The target is UvsY, a recombination protein, and the binder is a 118-residue nanobody. The site is a mostly helical surface with a short loop beside it.

Target sequence: MRLEDLQEELKKDVFIDSTKLQYEAANNVMLYSKWLNKHSSIKKEMLRIEAQKKVALKARLDYYSGRGDGDEFSMDRYEKSEMKTVLSADKDVLKVDTSLQYWGILLDFCSGALDAIKSRGFAIKHIQDMRAFEAGK

Starting nanobody: EVQLVESGGGLVQPGGSLTLSCAASGFISFKDLLAWYRQAPGKKRELVAAIVFSIIIVYMDSVKGRFTISRDNAKNSVYLQMNSLRAEDTAVYYCARVKYSSTTLLSWGQGTLVTVSS

Structure prediction before any mutation:
């Protein structure tokens, strides 16, 4: 899932055909549900990656503490006070954390998209009300 | 209460261009609907263009391709670029605001006159 694909999809979804407002209002509920499902799916994936981060942190802590799994452990010994810095620079931990941060960006985008679809609904209603006023209704 | 002030109206020849501006006296949420309405003599006020989130844009059919609405949220301002003006575009143009949480609360400006005449 790429941010650019979500951005392009939202750009298409927010379009309002002012000649079909009744359809656009009905479709707005479907659009909200779609983006809600995307938001929920992203949050579920982030929970999975958060669990992966905990596993990675433990494995690398064991490696740097000389408690490596099987035959693998660090040849260098680090002080307890150094361990936070060592783990923060660990290649495997950084990979998982970078992935988690990217999914966080996607979640933030989908939260904004939900707000945009809600505002789209209000815009459609406003246009309908003003057209009724213009027609003397 | 936020006050809206329109500017940029004037006399222009057919085929000419004008840019209308509307400045708000205070904060306007980027979620609020901002719109331009117009009222020609003896006619009812009609929607010209509306914008929400800078990406949700609607135009009346007769102005599509000629008019462009935009907003600058940092300046609490909305603009209407009017190109290829026609005599039927002659009207008082009003800036309007609808809060995103309500379709019934409108703030209106005082209006700016646009006259398209030879």
């Amino acid at each position: 899932m790429r941010l650019e694909d979500l951005q392009e999809e939202l750009k298409k979804d927010v379009f309002i055909d002012s000649t079909k407002l009744q359809y656009e209002a009905a479709n707005n509920v479907m659009l909200y549900s779609k983006w809600l499902n995307k938001h929920s799916s992203i949050k579920k994936e982030m929970l999975r990656i958060e669990a992966q981060k905990k596993v990675a942190l433990k494995a690398r802590l064991d490696y740097y503490s000389g408690r490596g799994d099987g035959d693998e452990f660090s040849m260098d010994r680090y002080e307890k006070s150094e361990m936070k810095t060592v783990l923060s620079a660990d290649k495997d931990v950084l990979k998982v954390d970078t992935s988690l941060q990217y999914w966080g960006i996607l979640l933030d985008f989908c939260s904004g998209a939900l707000d945009a679809i809600k505002s789209r609904g209000f815009a459609i209603k406003h246009i309908q009300d003003m057209r009724a006023f213009e027609a003397g209704k | 209460e936020v006050q809206l002030v329109e500017s940029g109206g004037g006399l222009v020849q057919p085929g000419g261009s004008l840019t209308l501006s509307c400045a708000a006296s205070g904060f306007i949420s980027f979620k609020d609907l901002l719109a331009w309405y117009r009222q020609a003599p003896g006619k009812k006020r009609e929607l010209v263009a509306a914008i929400v989130f800078s990406i949700i844009i609607v135009y009346m059919d007769s102005v599509k391709g000629r008019f462009t609405i935009s907003r600058d949220n940092a300046k609490n301002s909305v603009y209407l670029q009017m190109n290829s003006l026609r005599a039927e575009d002659t009207a008082v143009y009003y800036c309007a605001r609808v809060k995103y949480s309500s379709t019934t609360l409108l703030s209106w400006g005082q209006g700016t006159l646009v006259t398209v005449s030879s």

Residues are numbered sequentially along each chain, not by an antibody scheme. The site combines target residues from L10 to T19 with a stretch running from D115 to A135. All structures and outcomes here come from computation, and none reflects a measured affinity. Each mutant is made from and compared with the baseline, the best design so far, which is initially the starting nanobody.

## Mutant 1: V98H

With V98H in CDR3, the modelled interface deteriorates sharply. The valine rests against target H126, whereas the mutant has no reliable predicted placement. Histidine is larger and more polar, and may fit poorly against the target's ring.

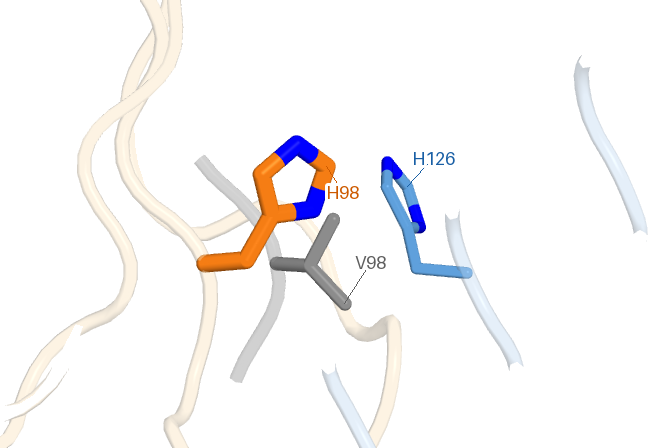
V98H beside target H126, with the old side chain in gray, the new one in orange and the target in blue. These views use one predicted model apiece and draw its polar contacts as dashes; some don't hold up in repeat predictions, and the text doesn't count them.

## Mutant 2: I55V

I55V shortens a CDR2 side chain, and the modelled interface deteriorates. The isoleucine contacts target V14. The mutant's position is uncertain, but losing a carbon plausibly leaves it less able to reach this nonpolar surface.

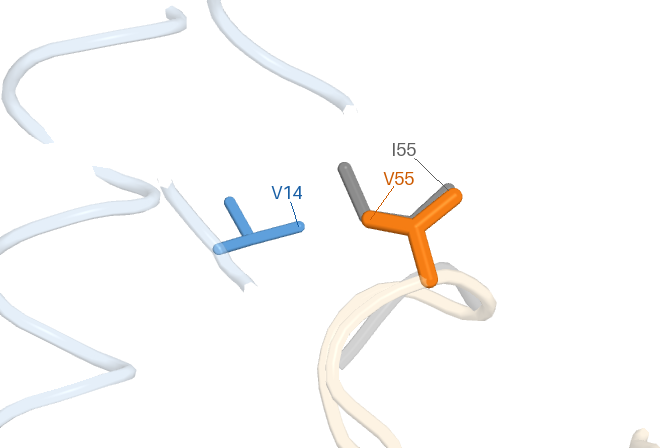
I55V beside target V14.

## Mutant 3: L33W+L106N

Pairing L33W in CDR1 with L106N in CDR3 makes the modelled interface deteriorate severely. Binder L33 lies against target A123 and H126, while binder L106 has no consistent partner. Tryptophan may crowd the helix, but with two mutations and no dependable model of the complex, neither can be singled out.

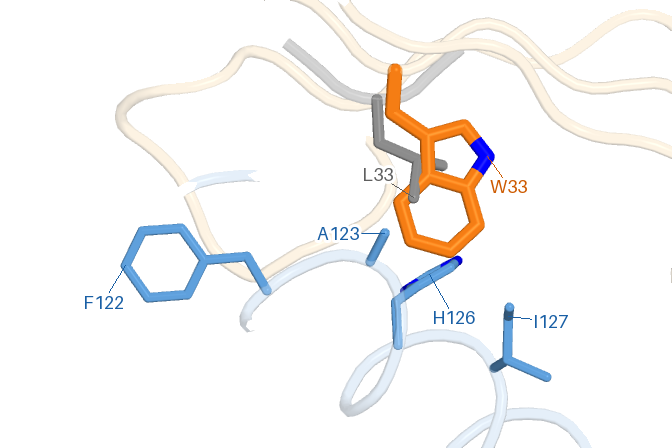
L33W among target F122, A123, H126 and I127.

## Mutant 4: F53Q+I56L

The CDR2 pair F53Q+I56L brings a large deterioration of the modelled interface. In the baseline, binder F53 covers target D115, A116 and S119, and binder I56 meets target V14, I16 and R120. The mutant's contacts are unresolved, so the lost ring, leucine's different branching or both could be responsible.

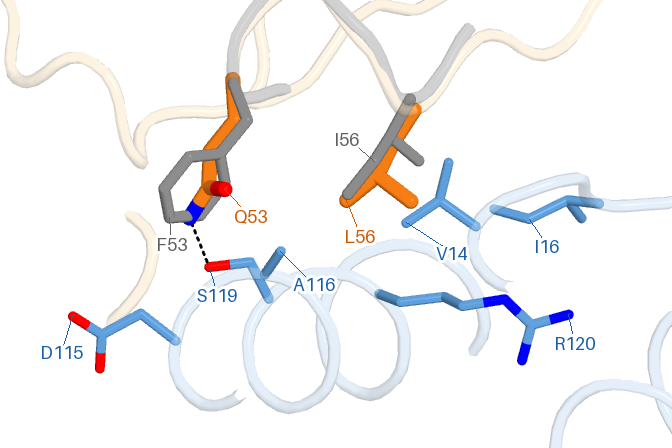
F53Q+I56L with target V14, I16, D115, A116, S119 and R120.

## Mutant 5: Y59R

The modelled interface deteriorates greatly with Y59R in CDR2. The tyrosine only grazes target S18, yet exchanging its ring for a flexible, positively charged side chain leaves no convincing arrangement of the two proteins. So light a contact does not explain the loss.

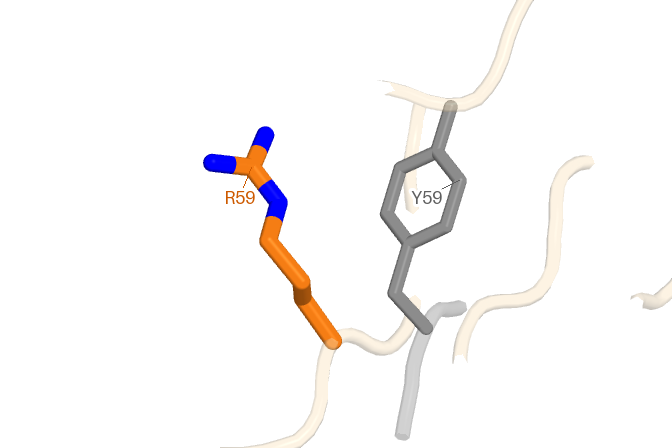
Y59R, with no target residue near enough to be drawn.

## Mutant 6: V52T

V52T, also in CDR2, causes the modelled interface to deteriorate steeply. The valine sits just within reach of target S119 and A123, and the mutant cannot be placed reliably. Threonine has nearly the same shape, which suggests that its hydroxyl is costly to bury here.

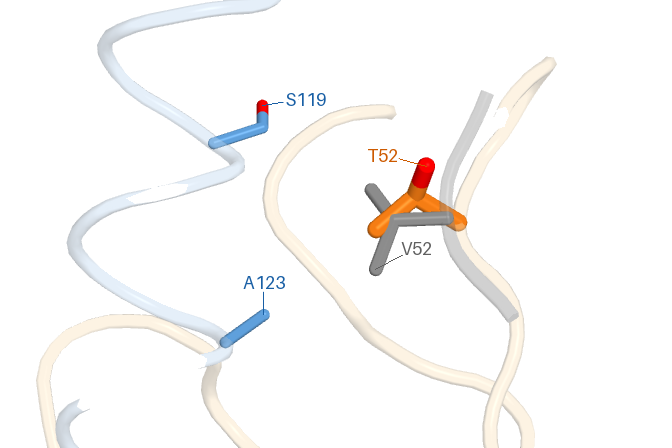
V52T laid onto the baseline's pose, near target S119 and A123.

## Mutant 7: Y100W

When Y100W enlarges an aromatic residue in CDR3, the modelled interface deteriorates sharply. The tyrosine brushes target S119 and F122, while the tryptophan's contacts are uncertain. The bigger ring may not fit, though these faint contacts offer little evidence.

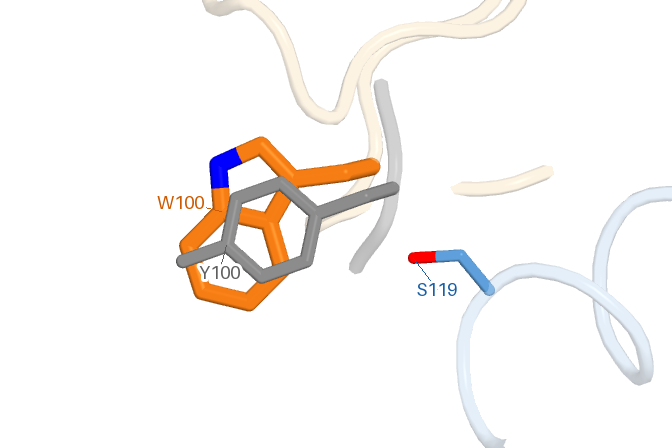
Y100W near target S119.

## Mutant 8: S101P

With S101P in CDR3, the modelled interface improves greatly, and this mutant replaces the starting nanobody as the baseline. The serine has no lasting contact, and the proline only skims target F122.

More changes elsewhere: binder Y100 and T103 settle against target F122, and binder D61 meets target T19. Meanwhile, binder L47 loses a backbone hydrogen bond to target E134, and binder I56 leaves target I16. Proline restricts the backbone, so it may hold CDR3 in a shape that presents its neighbors to the helix.

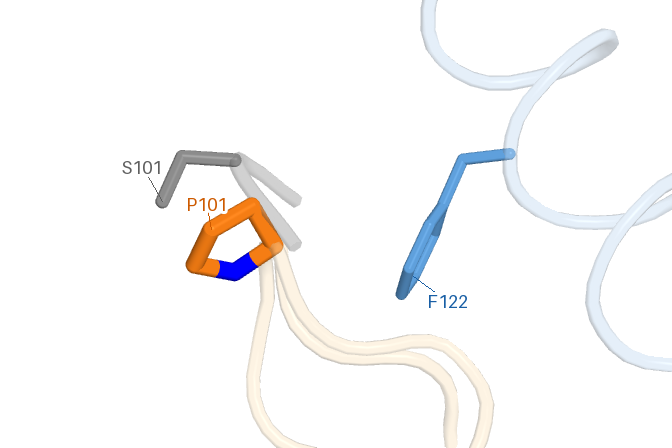
S101P beside target F122.

## Mutant 9: I56N+V58I

Under I56N+V58I in CDR2, the modelled interface deteriorates severely. Binder I56 nestles among target V14, A116, S119 and R120, and binder V58 contacts target I16, S18 and I127. No trustworthy placement emerges for the mutant. A polar amide probably suits this partly nonpolar patch poorly, although extra bulk at binder position 58 could also contribute.

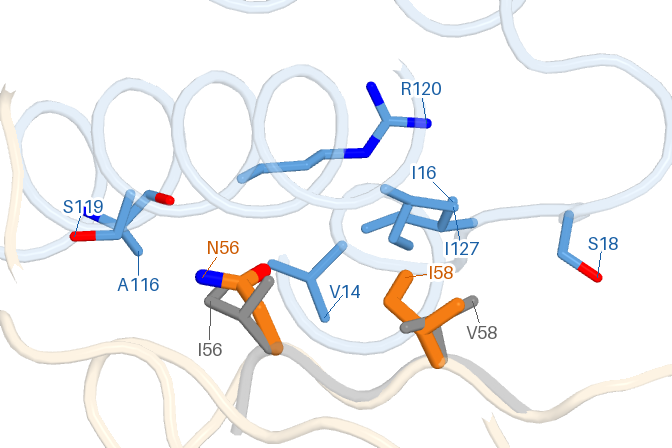
I56N+V58I laid onto the baseline's pose, with target V14, I16, S18, A116, S119, R120 and I127.

## Mutant 10: I56Q+T103E

I56Q+T103E alters CDR2 and CDR3 together, and the modelled interface deteriorates heavily. Binder T103 lies against target F122, K125 and H126, with a backbone hydrogen bond to H126 and another hydrogen bond to target D129. The new contacts cannot be established. Glutamate could repel D129, and glutamine brings polarity to where binder I56 meets target V14 and A116, so either mutation might do harm.

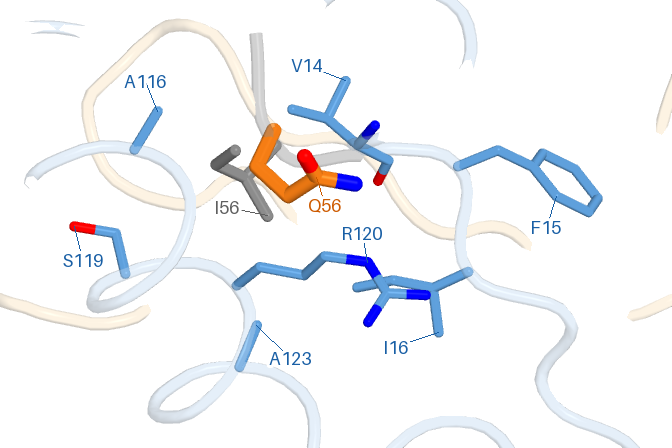
I56Q laid onto the baseline's pose, among target residues including V14, A116, S119 and R120.

## Mutant 11: L105D+L106V

The modelled interface improves with L105D+L106V in CDR3, and both mutations are carried forward. Binder position 105 has no regular target contact before or after. Binder L106 presses on target H126 and M130, which the smaller valine touches only lightly.

In the framework, binder W108 gains contact with target M130, and binder K44 with target E134. Trimming the loop may let the framework approach, but the two mutations' contributions cannot be separated.

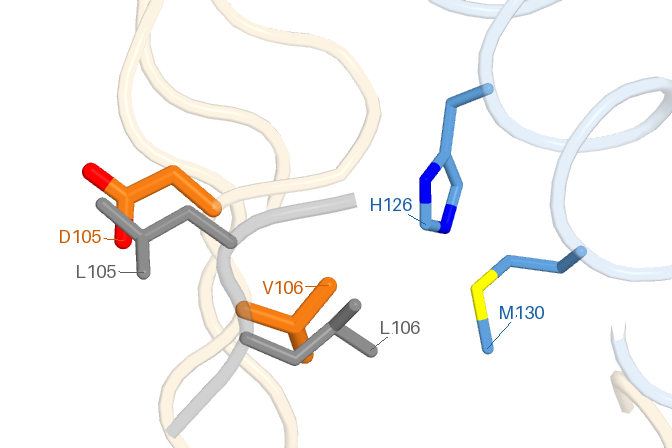
L105D+L106V with target H126 and M130.

## Mutant 12: V98Y+T103Y

V98Y+T103Y puts two tyrosines into CDR3, and the modelled interface deteriorates. Binder Y98 keeps contact with target H126 but not F122. Binder Y103 lies against target S119 and F122 and hydrogen-bonds to S119, giving up the threonine's bonds to target H126 and D129.

The nanobody shifts: its K31 gains a salt bridge to target D115 and its I55 meets target L10 and V14, but its L33 leaves target H126 and its I56 leaves target S119. The bulky rings seem to force a poorer overall fit despite the new contacts.

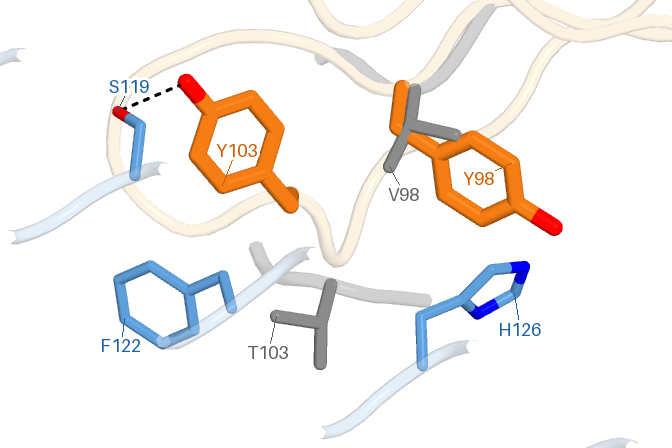
V98Y+T103Y with target S119, F122 and H126, the old binder laid onto the new pose.

## Mutant 13: I55V+Y100T

Combining I55V in CDR2 with Y100T in CDR3 makes the modelled interface deteriorate. Binder I55 grazes target L10, V14 and A116, while valine reaches only V14. Threonine keeps just a trace of the tyrosine's contact with target F122.

Binder L33 and V98 also lose F122, although binder P101 gains it and binder K31 forms a salt bridge with target D115. Thinner coverage of F122 may matter, but I55V is already unfavorable alone in mutant 2.

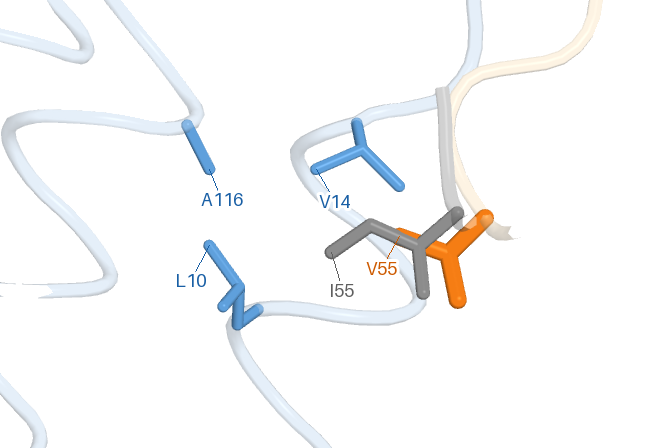
I55V with target L10, V14 and A116.

## Mutant 14: I55R

I55R in CDR2 leaves the modelled interface essentially unchanged, so the baseline stands. Arginine replaces the isoleucine's light contacts with firmer packing against target L10, while binder F53 loses target A116. Its long carbon chain may substitute for isoleucine, suggesting that reach matters more here than a wholly nonpolar side chain.

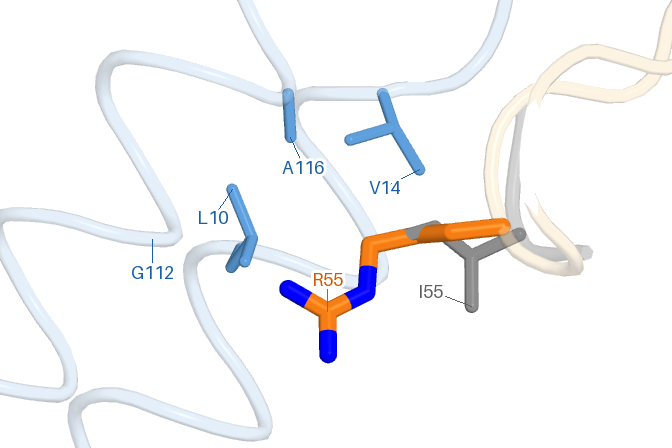
I55R with target L10, V14, G112 and A116.

## Mutant 15: F53G

When F53G removes a CDR2 side chain, the modelled interface improves, giving a new baseline. The phenylalanine lies against target D115, A116 and S119, whereas glycine makes no persistent contact. Binder V52 now packs against target F122 and binder I55 against target A116, though binder K44 loses its packing with target E134. Removing the ring, or freeing the backbone, may let neighboring residues sit closer to the helix.

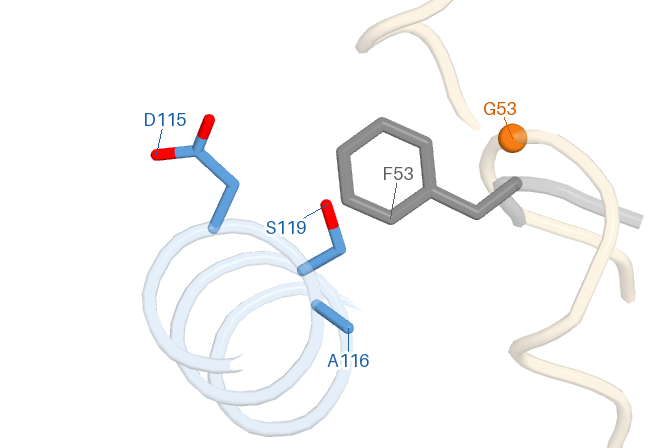
F53G beside target D115, A116 and S119.

## Mutant 16: S102R+T104S

With S102R+T104S in CDR3, the modelled interface holds about level, and the pair is not kept. Either residue at binder position 102 merely brushes target F122, and serine at 104 loses the threonine's contact with target D129. Framework gains may offset that loss: binder Y37 meets target M130, while binder K44 and R45 engage target E134 through packing and a salt bridge, respectively.

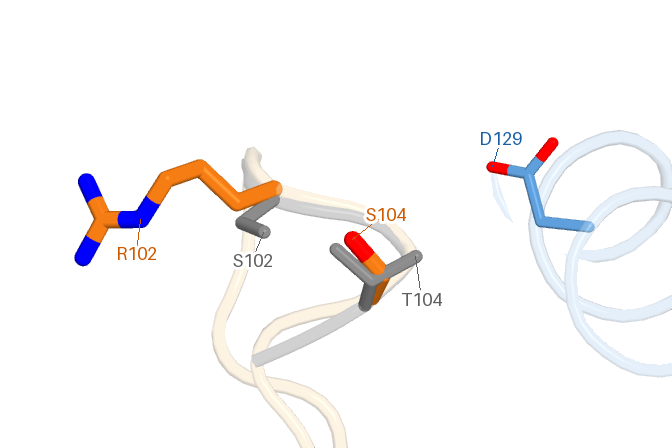
S102R+T104S with target D129.

## What this target wants

The best design is mutant 15, which carries F53G+S101P+L105D+L106V. Its modelled interface is greatly improved over the start and is predicted with confidence.

Final nanobody: EVQLVESGGGLVQPGGSLTLSCAASGFISFKDLLAWYRQAPGKKRELVAAIVGSIIIVYMDSVKGRFTISRDNAKNSVYLQMNSLRAEDTAVYYCARVKYPSTTDVSWGQGTLVTVSS

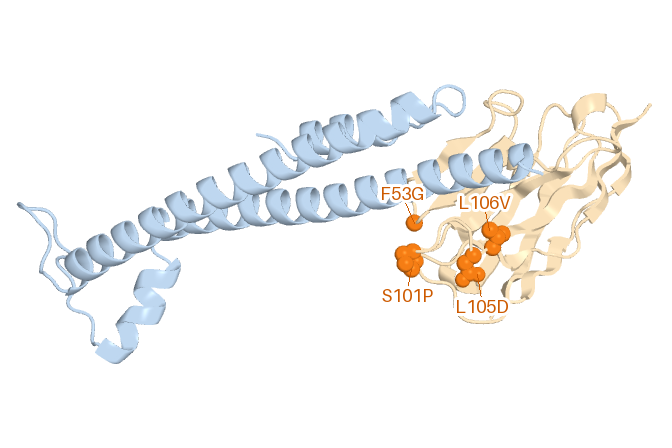
The final complex, with the target in pale blue, the binder in pale orange and side chains that differ from the start as orange spheres.

The predictions favor compact nonpolar side chains against target F122, A123, H126 and I127, supplied by binder L33, L47, V52, V58 and V98. Binder I56 extends this packing to target V14 and A116, beside a position 55 that seems to need more reach than valine offers. Binder Y100 and W108 lay aromatic rings on target F122 and M130, respectively. Hydrogen bonds link binder Y37 to target H126, binder T103 to target H126 and D129, and binder Y59 to target S18.

Around these contacts, the models favor proline at binder position 101, glycine at 53, and aspartate with valine at 105 and 106, probably because they help other residues settle. They disfavor the single mutations V52T, I55V, Y59R, V98H and Y100W. Replacing binder I56, or enlarging binder L33 or T103, also looks best avoided, although that evidence comes only from paired mutations.